# Substitutions in a minibinder against a Hymenobacter DUF1493 protein

A proline sits in an aromatic-rich loop of the target, a DUF1493 domain-containing protein from Hymenobacter sp. CRA2, with a cluster of acidic side chains nearby. A 68-residue minibinder was modelled against this surface. All structures and binding outcomes described here were computed, not measured.

Target sequence: MLLAVETHFPSAPRISWSSFQLFVAAQTSCETTVLTTEASVEEDMGVTGMEAEDLVKDLAVRFGIDVSGFVYEDYFYPEPHLFLDYSRYRIKPLKLGDLYQAALTGRLV

Starting binder: SPESRLSRLRRMLEEGLEYAAELGPEQAEVFIRLLSRRLRRYKKSPEYEELYRMLERIKEIVEEAQSQ

The predicted pose of the binder on its target:
Amino acid sequence: MLLAVETHFPSAPRISWSSFQLFVAAQTSCETTVLTTEASVEEDMGVTGMEAEDLVKDLAVRFGIDVSGFVYEDYFYPEPHLFLDYSRYRIKPLKLGDLYQAALTGRLV
Amino acid sequence: SPESRLSRLRRMLEEGLEYAAELGPEQAEVFIRLLSRRLRRYKKSPEYEELYRMLERIKEIVEEAQSQ
């Protein structure tokens, strides 16, 4: 085969989307068809509370992500339980694509 | 683990069955919504049908309580 040639397209990401997607599927039991870049971690994947904390920790270990600035309460309800005052929580959207970008950059805020 | 996550979901549904009639409308709506979304991940589990019926029963309890 001739030389490898860097042509006119962007460099491949150091973590492929498919390998990221498969890791998330293994950690959450989500079907991969749900796992698109636009999927909401809570609304579409059904991941919140303790499972969300576990997912973020597992991603941080697996992909070397600094999560020290990530405030879980901004993005996830606490683990569901009776009589919780849900009106206290102003949940920001978090998409699976945002977690993928954090894995590529090494930081989640 | 999937088994640990399912066990936790079952406990939440068991608490719901016991106390759902005491929930306010917003508490009930969000609790049911979050558990419904979580349960969808386990449609292929042999436990799914049982857990689904527990959630449906919680909805019935809440609806009955709120119609009082």
């Amino acid at each position: 085969m001739l030389l490898a040639v860097e042509t006119h397209f962007p460099s491949a990401p150091r973590i492929s989307w498919s390998s990221f997607q498969l890791f998330v599927a293994a950690q959450t039991s989500c079907e991969t068809t749900v796992l698109t870049t636009e999927a909401s971690v809570e609304e579409d994947m059904g991941v919140t509370g303790m499972e969300a904390e576990d997912l973020v920790k597992d991603l941080a270990v697996r992909f070397g992500i600094d999560v020290s600035g990530f405030v879980y309460e901004d993005y996830f309800y606490p683990e569901p339980h009776l009589f919780l005052d849900y009106s206290r929580y102003r949940i920001k959207p978090l998409k699976l694509g945002d977690l993928y970008q954090a894995a590529l950059t090494g930081r989640l805020v | 683990s999937p088994e640990s996550r399912l066990s936790r979901l079952r406990r939440m549904l068991e608490e719901g069955l016991e106390y759902a009639a005491e929930l306010g409308p917003e508490q009930a709506e969000v609790f049911i919504r979050l558990l419904s979304r979580r349960l969808r991940r386990y449609k292929k589990s042999p436990e799914y049908e049982e857990l689904y019926r527990m959630l449906e029963r919680i909805k019935e309890i809440v609806e009955e309580a709120q119609s009082q």

In the starting model, the binder's first two helices laid hydrophobic side chains against target Pro80, Leu82 and Phe83, while its arginines paired with target Glu42, Glu51 and Glu79. Each round altered the working design, the best binder up to that point, and was compared with it.

## Round 1: P2E

With P2E installed, the binder was predicted to be superior. Pro2, at the start of helix 1, had only grazed target Ser29, whereas glutamate hydrogen-bonded to it. A flexible carboxylate can accept a bond from serine, which a proline ring cannot, and this probably helped. Elsewhere, binder Glu15, Arg41 and Tyr42 gained packing on target Leu82, Thr28 and Ser29, respectively. P2E entered the working design.

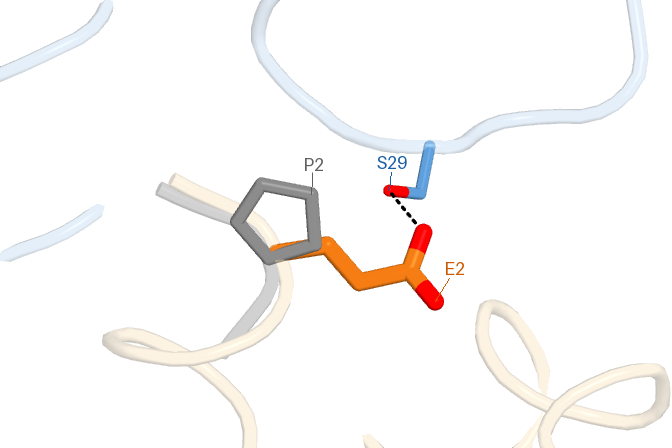
P2E beside target Ser29, with the old side chain in gray, the new one in orange and target residues in blue. Here and below, any dashes link polar atoms that lie close in one sampled model; the discussion ignores those that don't recur across predictions.

## Round 2: L34Q

When L34Q was applied, modelled contact with the target weakened. Binder Leu34, in helix 2, had packed against target Glu42, Tyr77 and Pro80. Glutamine kept Pro80 and hydrogen-bonded to Glu42 but lost Tyr77, and binder Glu15 left target Leu82. The new bond apparently did not repay the loss of a hydrophobic side chain between two rings. Leucine was retained.

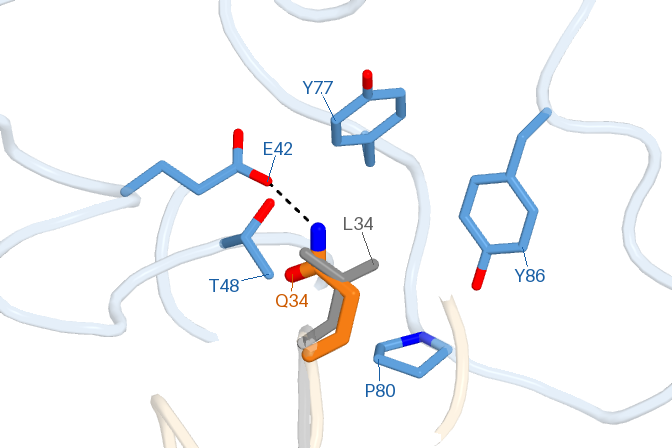
L34Q among target Glu42, Tyr77 and Pro80.

## Round 3: Y19F

The binder bearing Y19F was expected to engage the target about as tightly as the working design. Both rings packed from helix 1 onto target Leu82, suggesting that the tyrosine hydroxyl added little. Binder Glu15 lost Leu82 here too, so that contact seemed dispensable. The substitution was not kept.

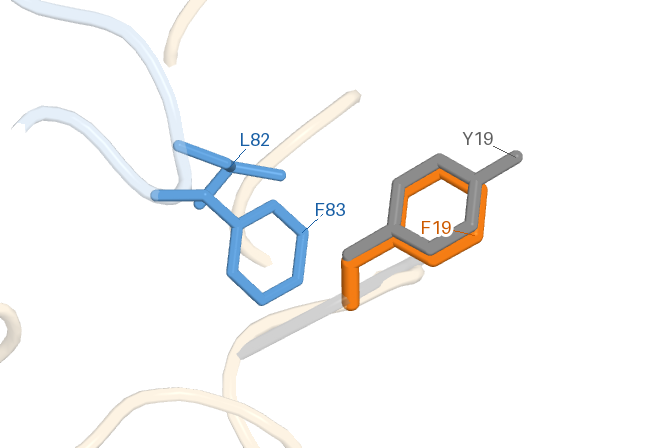
Y19F near target Leu82 and Phe83.

## Round 4: R8Y+E22Y

With R8Y+E22Y, the binder's predicted hold loosened greatly. In helix 1, Arg8 had packed on target Met50 and formed a salt bridge with Glu79, while Tyr8 merely rested against Glu79. Binder Glu22 had packed on target Phe83, which Tyr22 hardly reached, and the Glu15 contact was again absent. Removing a positive charge beside an acidic surface was a plausible cause, but neither substitution was tried alone. Both were discarded.

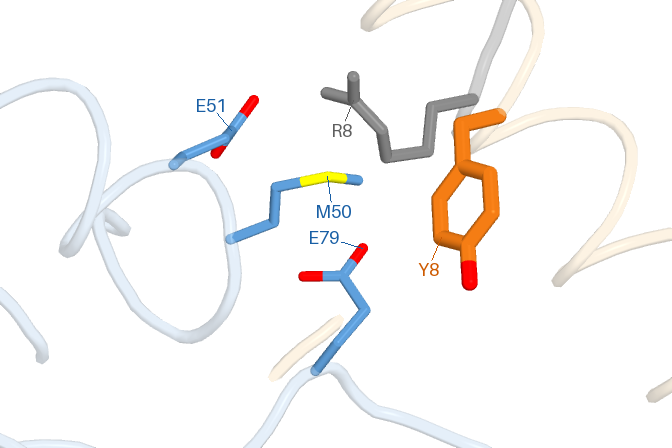
R8Y with target Met50, Glu51 and Glu79.

## Round 5: Q27D

According to the prediction, Q27D made the binder neither better nor worse at holding the target. Binder Gln27, early in helix 2, had hydrogen-bonded to the backbone of target Phe83 and Leu84 and packed on Tyr86. Aspartate kept that packing and bonded to the Tyr86 backbone instead, but lay near the like charge of target Asp85. Binder Glu15 once more lost its contact. The replacement bond may have been enough to compensate, and glutamine stayed.

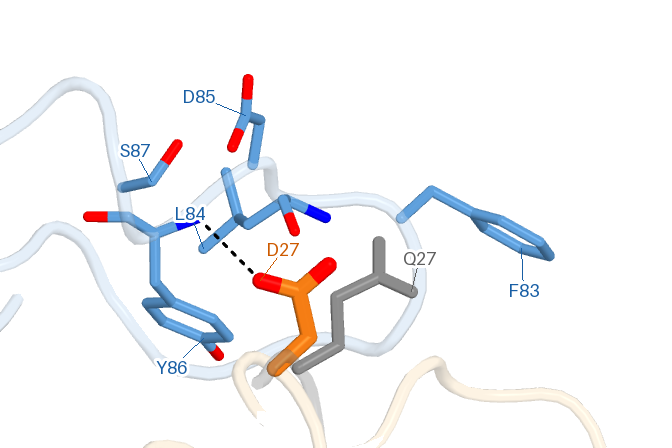
Q27D alongside target Phe83, Leu84, Asp85 and Tyr86.

## Round 6: R40K

With R40K installed, the modelled binder proved roughly equivalent. Arg40, in helix 2, had donated a hydrogen bond to the backbone of target Glu43, whereas lysine found no stable partner. Meanwhile, binder Arg8 gained a salt bridge with target Asp54. Either that offset the loss or the original bond mattered little. R40K was not adopted.

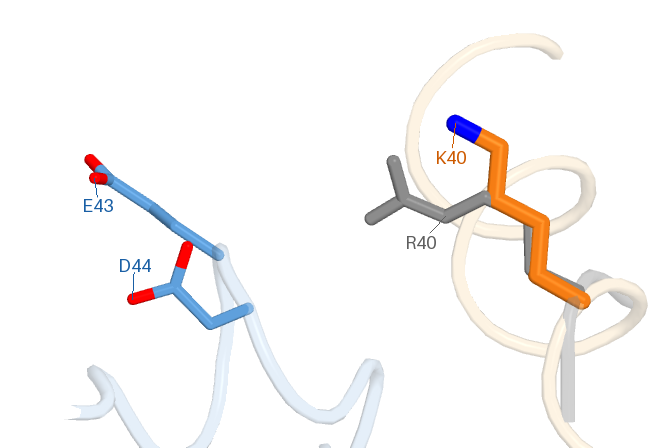
R40K near target Glu43 and Asp44.

## Round 7: R38A

When R38A was applied, predicted binding weakened sharply. Binder Arg38 had reached from helix 2 to hydrogen-bond with the backbone of target Thr48 and form salt bridges with Glu51 and Glu79. With alanine, the binder could not be placed reliably, so no new contacts could be read. A methyl group offers neither reach nor charge, which probably left this acidic site unsatisfied. Arginine remained.

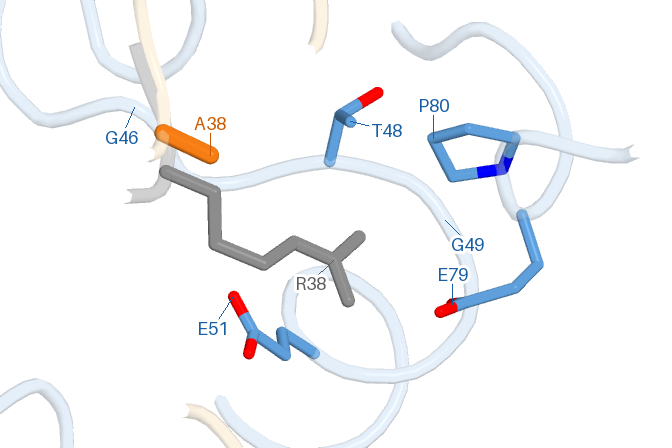
R38A with target Thr48, Glu51 and Glu79.

## Round 8: R41N

The binder bearing R41N was predicted to engage the target more tightly than the working design. Arg41, in helix 2, had hydrogen-bonded to the backbone of target Thr28, Met45 and Gly46, packed on neighbors including Cys30 and Val47, and formed a salt bridge with Glu51. Asparagine kept the Met45 bond and packed on Ser29 and Cys30, while binder Arg38 lost its own bridge to Glu51.

The contacts did not explain the gain, although a compact amide may have fitted these loops with less strain. R41N was carried forward.

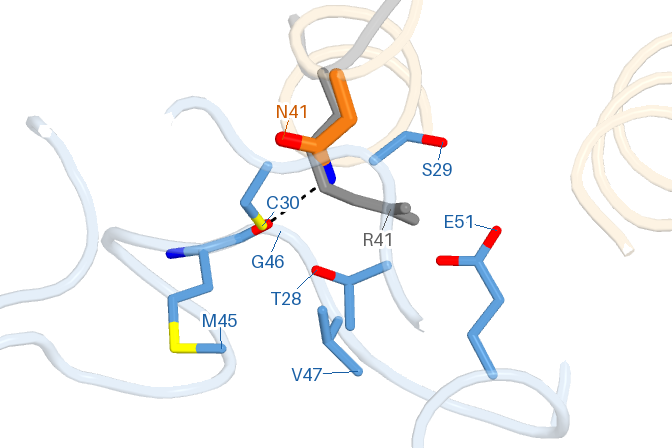
R41N among target Thr28, Ser29, Cys30, Met45, Gly46 and Glu51.

## Round 9: R38Y

With R38Y, the computed hold on the target became far looser. Binder Arg38 had by now been bonding to both the backbone and side chain of target Thr48, packing on Glu51 and pairing with Glu79. The tyrosine variant had no dependable docked position. Since a large residue fared poorly, as alanine had, bulk alone seemed unable to replace arginine's charge and hydrogen-bond donors. The substitution was dropped.

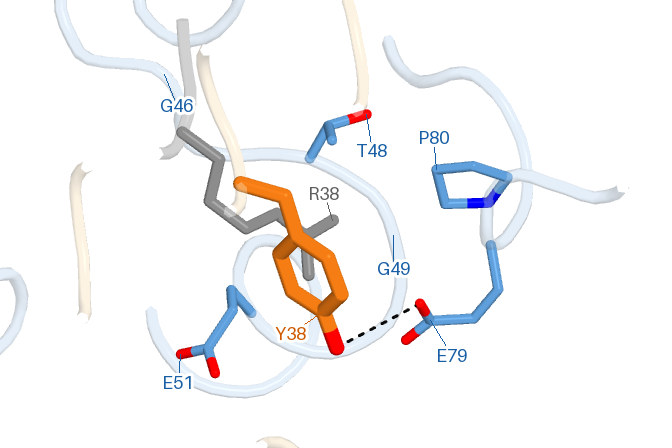
R38Y with target Thr48, Glu51 and Glu79.

## Round 10: L23M

According to the prediction, L23M left the binder about as good at holding the target. Leu23, in the loop between helices 1 and 2, had touched target Leu82 and Phe83. Methionine kept only Leu82, while binder Val30 gained packing on target Tyr77. One hydrophobic side chain evidently served about as well as the other, and leucine stayed.

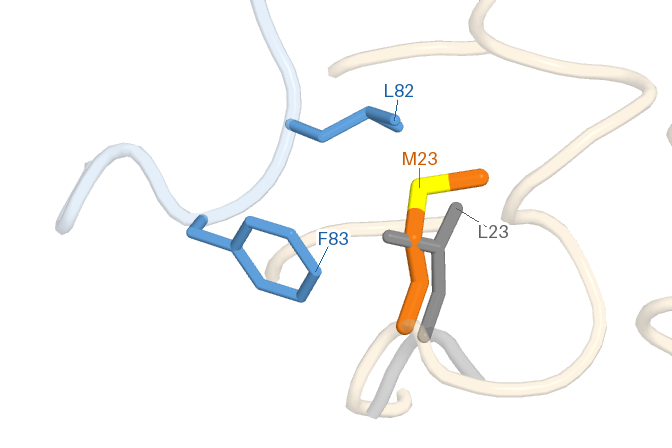
L23M beside target Leu82 and Phe83.

## Round 11: L23Q+R38Y

With L23Q+R38Y installed, the binder was predicted to be much inferior. The pair put a polar amide where leucine had met target Leu82 and Phe83, and removed the arginine that bonded to Thr48 and Glu79. No trustworthy arrangement of the complex emerged. R38Y had done the same alone, so the effect of L23Q could not be judged. Neither was kept.

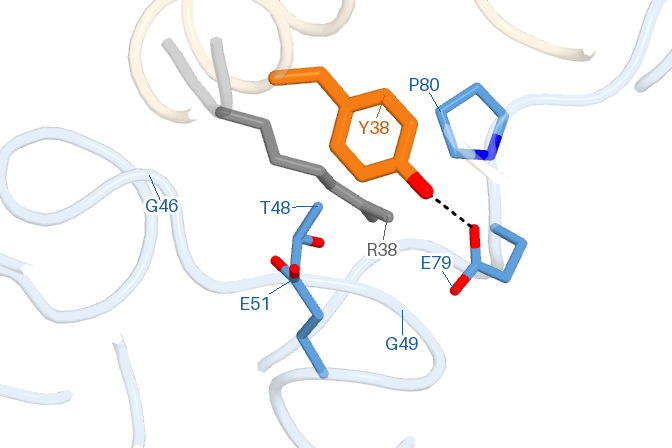
The R38Y substitution of this pair, with target Thr48, Glu51 and Glu79.

## Round 12: Q27D

When Q27D was applied again, now alongside Asn41, modelled binding persisted essentially unchanged. Binder Gln27 had packed on target Phe83 and bonded to its backbone. Aspartate again turned to Tyr86 for packing and a backbone bond, close to negatively charged Asp85. Binder Glu22 and Leu23 lost Phe83, while Val30 gained target Tyr77. Packing on Phe83 therefore looked replaceable, but with no advantage the substitution was set aside.

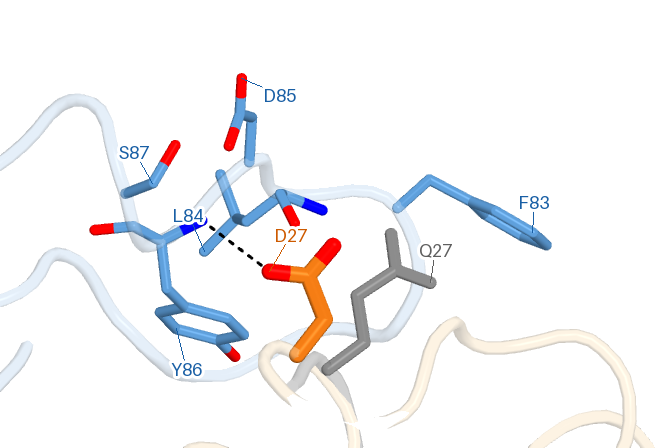
Q27D in the later design, alongside target Phe83, Asp85 and Tyr86.

## Round 13: F31E

The binder bearing F31E was expected to engage the target far less tightly than the working design. Phe31, in helix 2, had lain against target Pro80, His81 and Leu82, and the glutamate variant could not be docked with confidence. Trading a broad nonpolar ring for a carboxylate probably removed central packing and brought negative charge to an already acidic surface. Phenylalanine was retained.

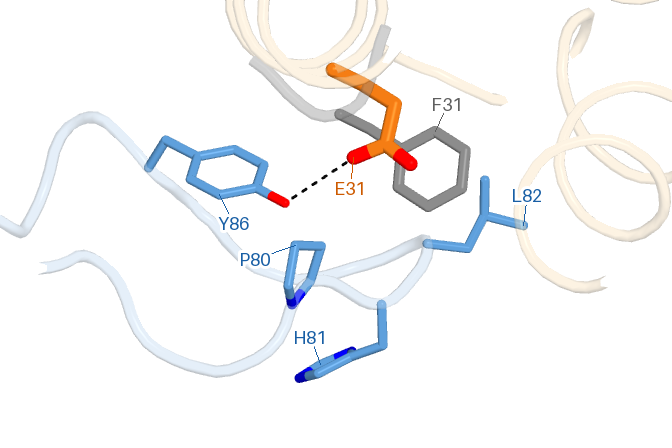
F31E against target Pro80, His81 and Leu82.

## Round 14: R38W

With R38W, the predicted hold loosened drastically, and the binder's placement was again uncertain. Tryptophan is rigid and uncharged, so it could not reproduce the salt bridge from binder Arg38 to target Glu79 and was unlikely to match the bonding to Thr48. Together with alanine and tyrosine, it pointed to a need for arginine's chemistry rather than a particular size. Arg38 stayed.

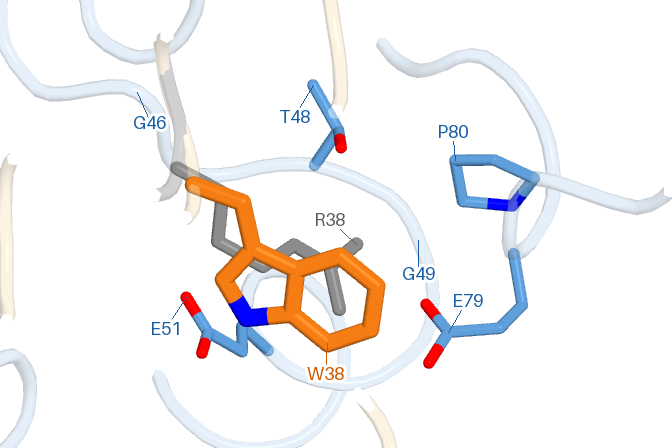
R38W laid onto the earlier design's pose, with target Thr48, Glu51 and Glu79.

## Round 15: M12I+Y19G

According to the prediction, M12I+Y19G made the binder better at holding the target. Both positions lay in helix 1. Ile12 packed on target Glu79 and Pro80 as methionine had, while Gly19 gave up nearly all of tyrosine's contact with Leu82. Binder Glu22 and Leu23 also lost their packing on target Phe83, and Gln27 lost its bond to that residue's backbone.

These losses did not account for the improvement. The less flexible isoleucine or the removal of a bulky ring might have let the helix settle better, but neither was tested alone. Both joined the working design.

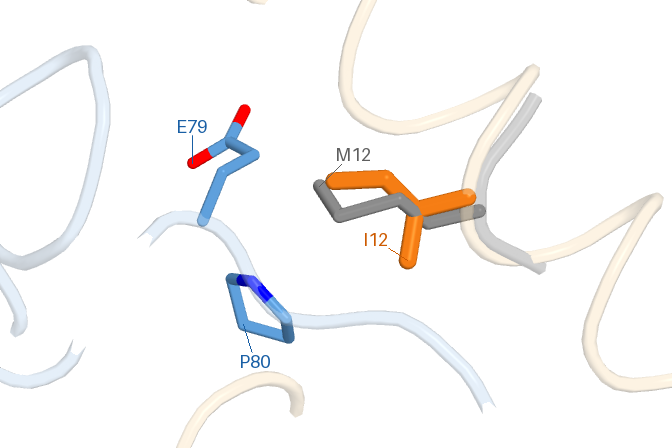
M12I beside target Glu79 and Pro80.

## Round 16: R37L+Y42T

With R37L+Y42T installed, the modelled binder proved far inferior. In helix 2, Leu37 kept arginine's packing on target Glu43 but lacked its salt bridge to Glu42. Binder Tyr42 had packed on target Ser29 and hydrogen-bonded to Glu51, whereas the shorter threonine made no lasting contact.

Elsewhere, binder Arg5 lost its bond to target Ser29, Gln27 its bond to the Leu84 backbone, and Leu34 its packing on Glu42. Binder Leu23 regained Phe83 and Arg38 its bridge to Glu51, evidently without compensating. The lost polar contacts were a likely cause, though the two substitutions could not be separated. Both were discarded.

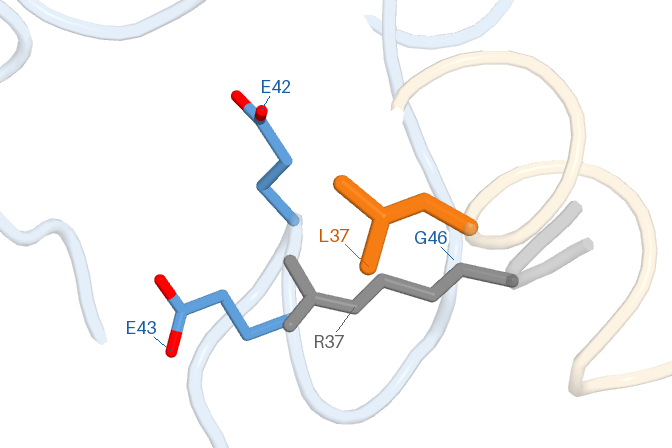
R37L near target Glu42 and Glu43.

## The resulting design

The best design overall carried P2E, M12I, Y19G and R41N. It was predicted to bind far better than the starting binder, with a confidently modelled interface.

Final binder: SEESRLSRLRRILEEGLEGAAELGPEQAEVFIRLLSRRLRNYKKSPEYEELYRMLERIKEIVEEAQSQ

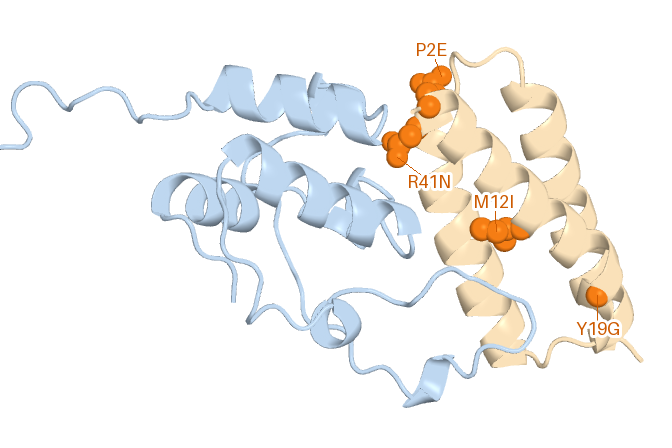
The whole final complex, with the target in pale blue, the binder in pale orange and side chains that differ from the start as orange spheres.

## What the target wants from a binder

The predictions favored hydrophobic cover around target Pro80, supplied by binder Phe31 and Leu34 and flanked by Ile12 and Leu35. Glutamate at 31 cost a great deal, and glutamine at 34 was unfavorable despite a new hydrogen bond.

They also favored arginine at binder position 38, bonding to target Thr48 and Glu79, where small and aromatic replacements alike were heavily penalized. Binder Arg8, Arg37 and Tyr42, facing target Asp54, Glu42 and Glu51 respectively, looked worth keeping, though that evidence came only from paired substitutions.

Near target Ser29, the models preferred a hydrogen-bond acceptor such as glutamate at binder position 2, and compact asparagine over arginine at 41. Positions 19, 23, 27 and 40 tolerated the single substitutions tried, and packing on target Phe83 appeared optional. The changes to avoid, on these predictions, were polar side chains at the center of the Pro80 patch and the loss of the positive charge facing Thr48 and Glu79.